Q: The target is a DUF2642 domain-containing protein from Bacillaceae, with this sequence: MNVKDFRRAAKRLLERQVVVDTTNQTYEGRLRAVEKDYITLCVMSCDHKYNEQIIIRIAEIVALSTL

The starting antibody Fv, numbered sequentially along each of its heavy (HC) and light (LC) chains, is: VH: EVQLVQSGAEVKKPGASVKVSCKASGYTFTEGRAHWVRQAPGQGLEWIGGIAALFGYAKYRRKFQGRVTMTADTSTSTVYMELSSLRSEDTAVYYCTRYDYSKHSSSPFYWGQGTLVTVSS VL: DVQVTQSPSSLSASVGDRVTITCRSSQSLYAGYGYNYLSWYLHKPGKAPQLLIYGISNRASGVPDRFSGSGSGTDFTLTISSLQPEDFATYYCLQRLGGPLTFGQGTKVEIK

A: All structures and binding outcomes here are predictions from a modeled interface, not measurements.

Q: The first variant is HC H104P, in CDR-H3, where His104 has no steady contact with the target. What happens?

A: The calculation strongly favors it, and it becomes the template for further swaps. Pro104 makes no steady contact either, but HC Arg33 gains packing and a backbone hydrogen bond with target Leu67. Proline may help indirectly by restricting the loop's shape.

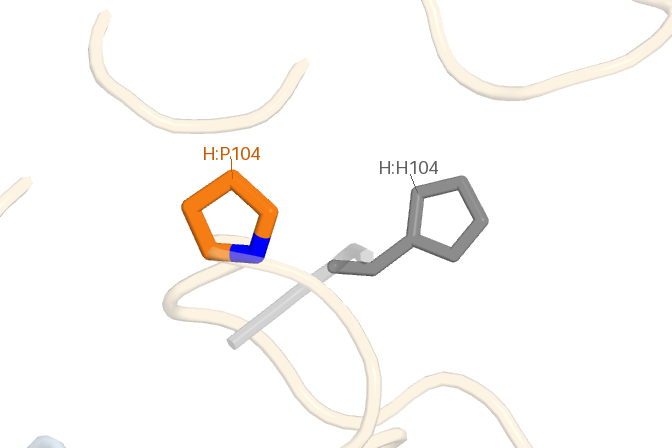
HC H104P is shown with the old side chain gray and the new one orange; target residues, blue in these close-ups, are too distant to appear here. Here and below, any dashes link polar atoms that lie close in one sampled model; a bond that most other predictions lack is treated as absent in the text.

Q: In CDR-H2, HC Phe55 lies against target Met1, Phe6, Val62, Ala63 and Leu64, and HC Tyr57 against target Asp21, Val62 and Ala63. What about F55I with Y57E?

A: This is expected to be a much weaker binder, and no reliable pose emerges. Isoleucine may cover the hydrophobic patch poorly, and glutamate may repel target Asp21, but their effects cannot be separated.

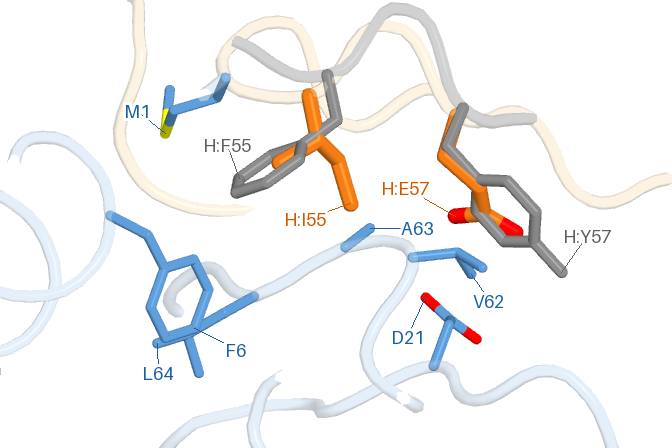
HC F55I and Y57E are overlaid on the earlier pose, with target Met1, Phe6, Asp21, Val62, Ala63 and Leu64.

Q: HC Glu31, in CDR-H1, forms a salt bridge with target Arg16, touches Leu13 and hydrogen-bonds to Thr66 through its backbone. How does E31I fare?

A: It is heavily disfavored, and the antibody cannot be placed with confidence. Isoleucine cannot pair with the target's arginine, which is a likely cause.

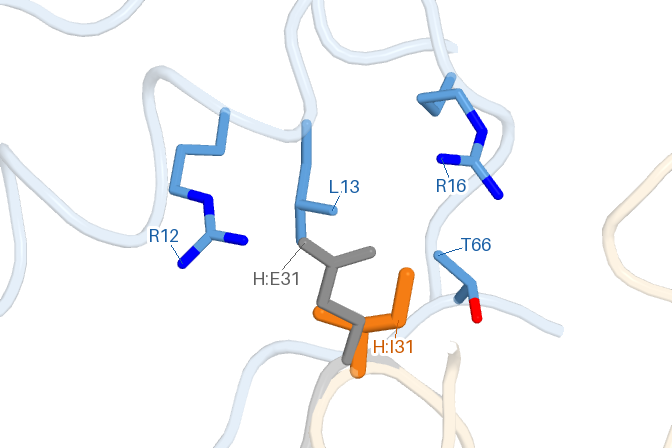
HC E31I appears with target Arg12, Leu13, Arg16 and Thr66.

Q: The backbone of LC Gly98, in CDR-L3, hydrogen-bonds to target Glu28. What does G98K do?

A: A weaker binder is expected. Despite its complementary charge, lysine finds no steady partner, and HC Arg33 loses its backbone bond to target Leu67. Glycine may allow a loop shape that lysine does not.

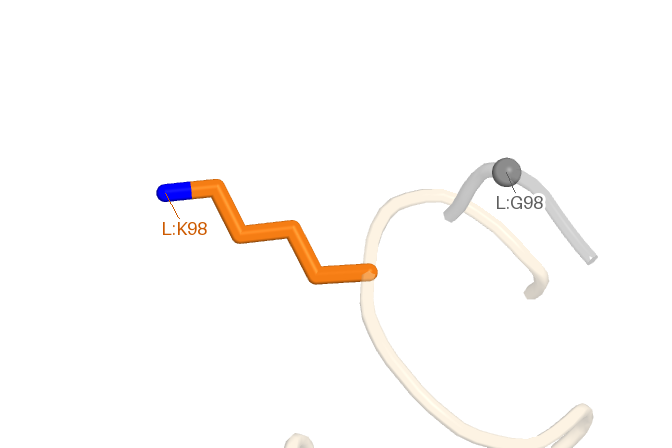
LC G98K is shown with no target residue close enough to draw.

Q: LC Tyr30, in CDR-L1, only grazes target Met44. And with Y30W?

A: The calculation is indifferent, so the template stays. Tryptophan makes no lasting contact, suggesting that the larger ring has little to offer here.

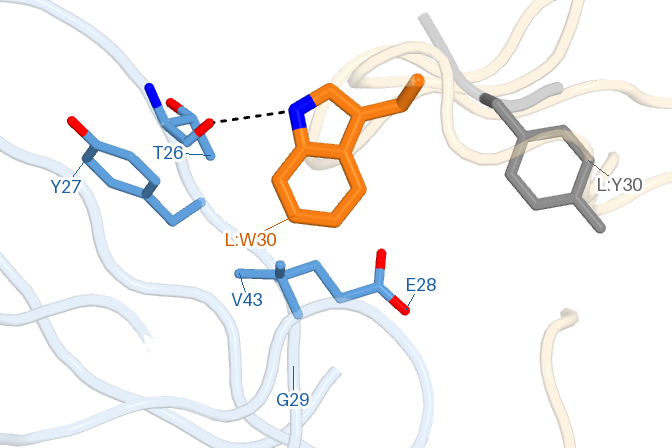
LC Y30W appears with target Thr26, Tyr27, Glu28, Gly29 and Val43.

Q: HC Arg33, in CDR-H1, forms a salt bridge with target Asp21 and hydrogen-bonds to Ser65. It also rests against target Val19 and Leu67 and bonds to their backbones. What follows from R33L?

A: The variant is strongly disfavored and has no trustworthy pose. Leucine offers neither charge nor side-chain hydrogen bonds, so it probably cannot sustain this polar network.

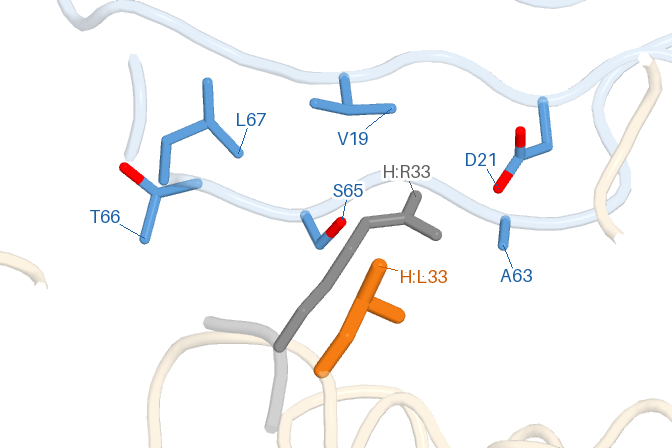
HC R33L is shown among target Val19, Asp21, Ser65 and Leu67.

Q: LC Tyr33, in CDR-L1, sits against target Gln25, Tyr27 and Ile54. How does Y33V compare?

A: It is expected to bind more weakly. Valine merely brushes target Val43 and seems too short to cover the surface that the ring reaches.

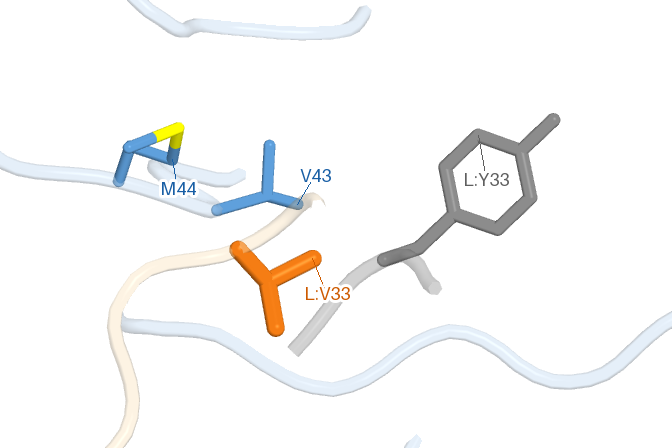
LC Y33V appears with target Val43 and Met44.

Q: In the same loop, LC Asn36 has no regular partner on the target. What about N36R?

A: The prediction hardly moves, and the swap is not kept. Arginine finds no partner either. HC Tyr101 loses its packing against target Arg16, apparently at little cost.

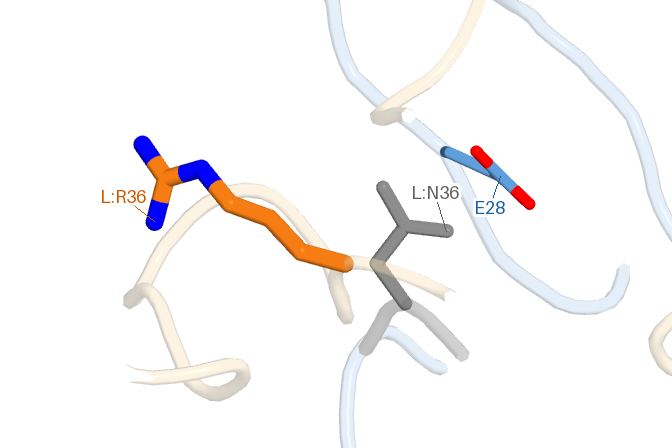
LC N36R is shown near target Glu28.

Q: Back at HC Arg33, with its links to target Val19, Asp21, Ser65 and Leu67, what does R33K give?

A: The calculation disfavors it. Lysine keeps target Ser65 and Leu67 and bonds to the Thr66 backbone, but loses Asp21 and Val19. HC Glu31 also loses target Leu13 and Thr66. New hydrogen bonds from HC Tyr57, HC Tyr101 and LC Tyr37 do not make up the difference. Charge alone seems insufficient: arginine's broad guanidinium group can bridge more partners at once.

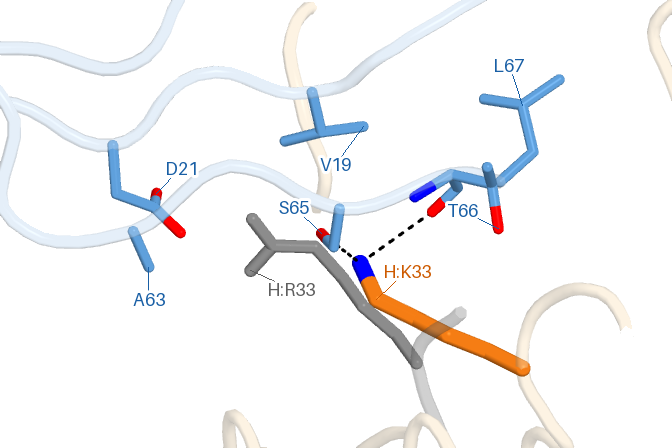
HC R33K appears with target Val19, Asp21, Ser65, Thr66 and Leu67.

Q: What if LC Tyr30, with its glancing contact to target Met44, takes the swap Y30R?

A: Predicted binding is about the same, and tyrosine stays. Like tryptophan, arginine holds no steady contact, so this position appears to contribute little.

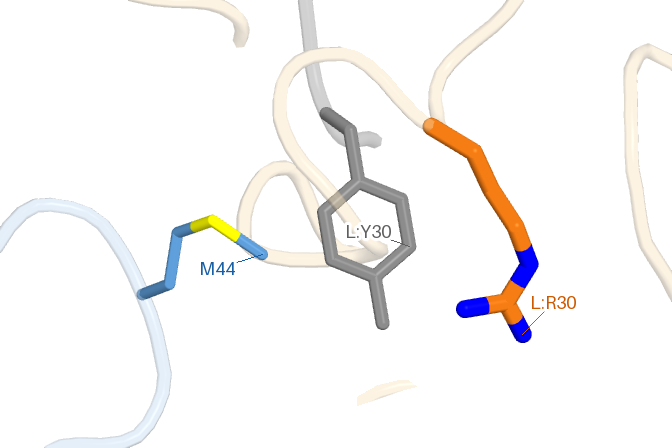
LC Y30R is shown with target Met44.

Q: HC Lys59, in CDR-H2, makes a salt bridge with target Asp21 and a hydrogen bond to Thr26. What is the effect of K59S?

A: This variant is expected to be a weaker binder. Both contacts disappear, as does the packing of HC Tyr101 against target Arg16. Serine is uncharged and probably too short to substitute.

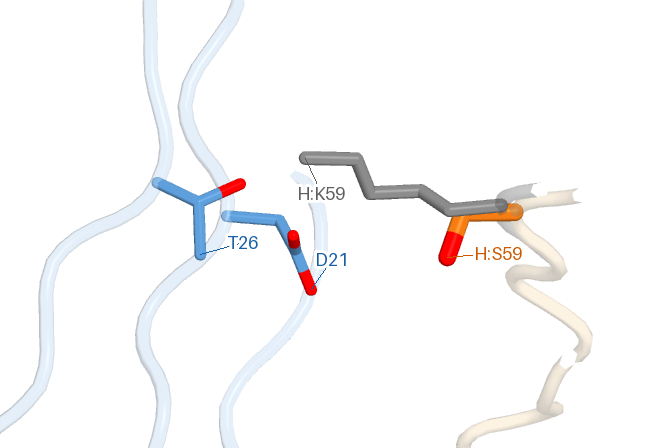
HC K59S appears with target Asp21 and Thr26.

Q: HC Gly32, in CDR-H1, skims target Ser65, Thr66 and Leu67. How does G32H do?

A: It is strongly favored and joins H104P in the template. Histidine hydrogen-bonds to target Thr66, while HC Ser102 now meets target Gln17 and Thr66 and bonds to the Gln17 backbone. These gains seem to outweigh two losses: the backbone bond from HC Arg33 to target Leu67, and HC Tyr101's contact with target Arg16.

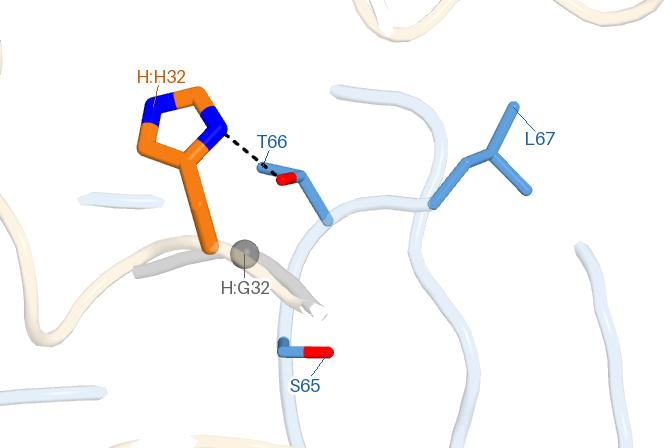
HC G32H is shown beside target Ser65, Thr66 and Leu67.

Q: In this template, HC Ser102 touches and hydrogen-bonds to target Gln17 and Thr66, and HC Pro104 leans on Gln17. What about S102M with P104Y?

A: A far weaker binder is expected. Neither new residue engages the target steadily, though HC Tyr101 regains target Arg16. The bulkier pair may spoil the close fit of CDR-H3, but neither swap can be blamed alone.

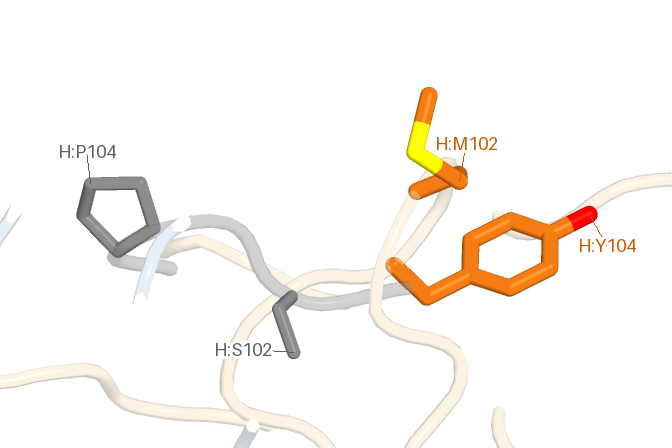
HC S102M and P104Y are shown with no target residue in drawing range.

Q: HC Tyr101 and Phe109, also in CDR-H3, lack stable target contacts in the template. What comes of Y101E with F109K?

A: The calculation favors the pair, and both enter the template. Neither new residue makes a steady contact, so the contacts do not explain the gain, and either swap could be responsible.

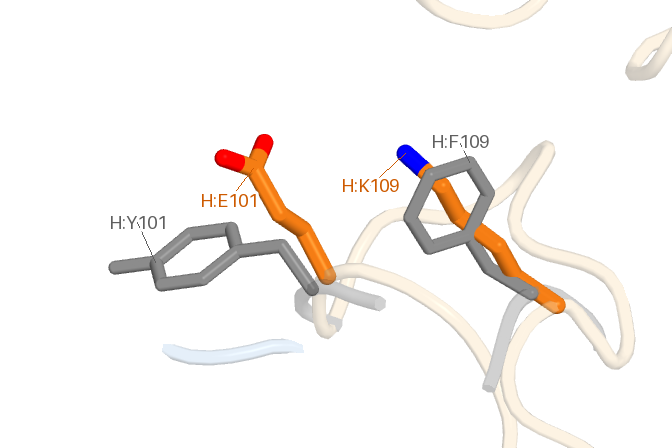
HC Y101E and F109K appear with no target residue near enough to draw.

Q: HC Tyr57 covers target Asp21, Val62 and Ala63, while HC Lys59 bonds to target Asp21 and Thr26. How do Y57I and K59E fare together?

A: They are sharply disfavored. Isoleucine retains target Val62 and Ala63 but not Asp21, glutamate holds nothing, and LC Tyr35 loses target Met44. Reversing the charge beside Asp21 is plausibly costly, in line with K59S, although the lost ring may matter too.

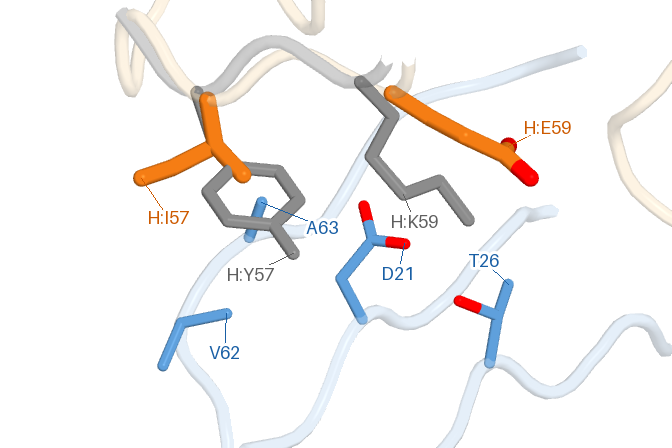
HC Y57I and K59E are shown with target Asp21, Thr26, Val62 and Ala63.

Q: HC Tyr99, in CDR-H3, rests on target Leu67, and LC Arg96, in CDR-L3, forms a salt bridge with target Glu28. What about HC Y99P with LC R96N?

A: Binding is expected to be much weaker. Proline still meets Leu67, but the salt bridge is gone, and HC Ser102 loses contacts with target Gln17 and Thr66. The missing charge, a reshaped CDR-H3 or both could account for it.

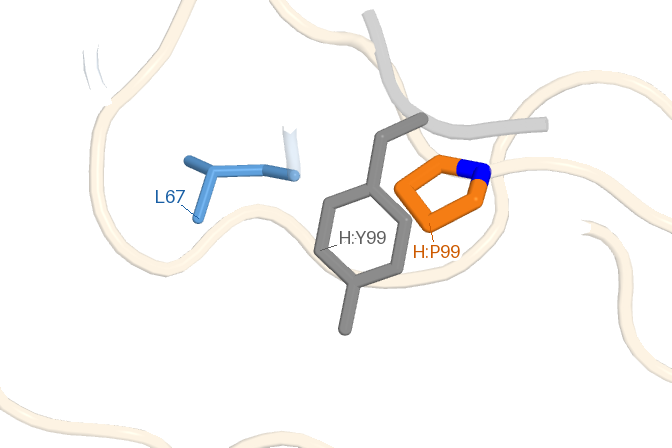
HC Y99P appears with target Leu67.

Q: LC Leu101, in CDR-L3, has no consistent contact with the target. What does L101F change?

A: It comes out about level in the calculation and is not kept. Phenylalanine makes no steady contact itself. HC Glu101 gains a salt bridge with target Arg16 and touches Thr66, and HC Arg33 meets target Leu67, while HC Ser102 loses contacts with target Gln17 and Thr66. These shifts may cancel out.

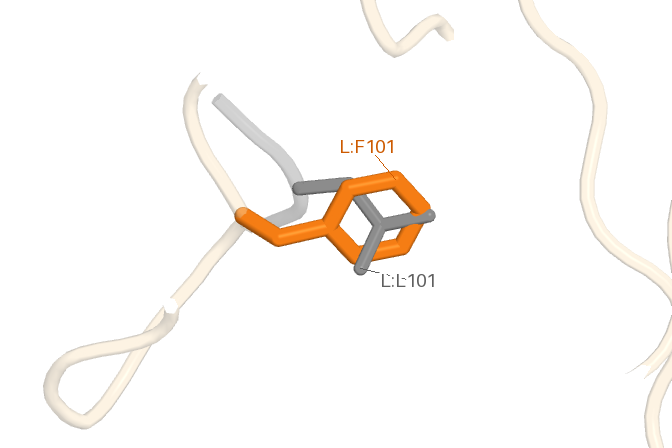
LC L101F is shown with no target residue close enough to include.

Q: Which design ranks highest overall?

A: The template carrying HC G32H, Y101E, H104P and F109K. It is expected to be a much stronger binder than the start, and its interface is modeled with confidence. Its sequence is: VH: EVQLVQSGAEVKKPGASVKVSCKASGYTFTEHRAHWVRQAPGQGLEWIGGIAALFGYAKYRRKFQGRVTMTADTSTSTVYMELSSLRSEDTAVYYCTRYDESKPSSSPKYWGQGTLVTVSS VL: DVQVTQSPSSLSASVGDRVTITCRSSQSLYAGYGYNYLSWYLHKPGKAPQLLIYGISNRASGVPDRFSGSGSGTDFTLTISSLQPEDFATYYCLQRLGGPLTFGQGTKVEIK

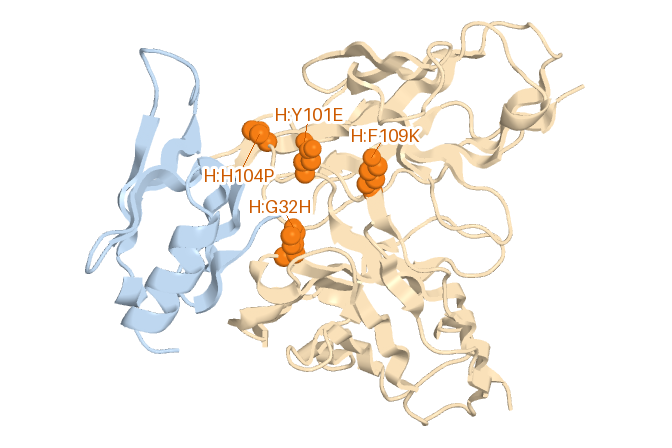
The final complex shows the target in pale blue and the binder in pale orange, with side chains that differ from the start as orange spheres.

Q: What does this target want from a binder?

A: The predictions favor matched charges beside a covered hydrophobic patch. That means an acid at HC 31 facing target Arg12 and Arg16, and arginine at HC 33 and lysine at HC 59 around target Asp21. Paired swaps suggest, less directly, keeping LC Arg96 for target Glu28 and aromatic rings at HC 55 and 57 over target Met1, Phe6 and Val62 to Leu64.

They also favor histidine at HC 32 against target Thr66, proline at HC 104 and probably a small polar residue at HC 102 near target Gln17, along with LC Tyr33 and LC Gly98. HC Glu101 and Lys109 are favored as a pair for unclear reasons, while LC 30, 36 and 101 tolerate the swaps tried without benefit.

The calculation argues against removing or reversing the paired charges, shrinking the well-packed aromatics, or adding bulk where CDR-H3 meets target Gln17.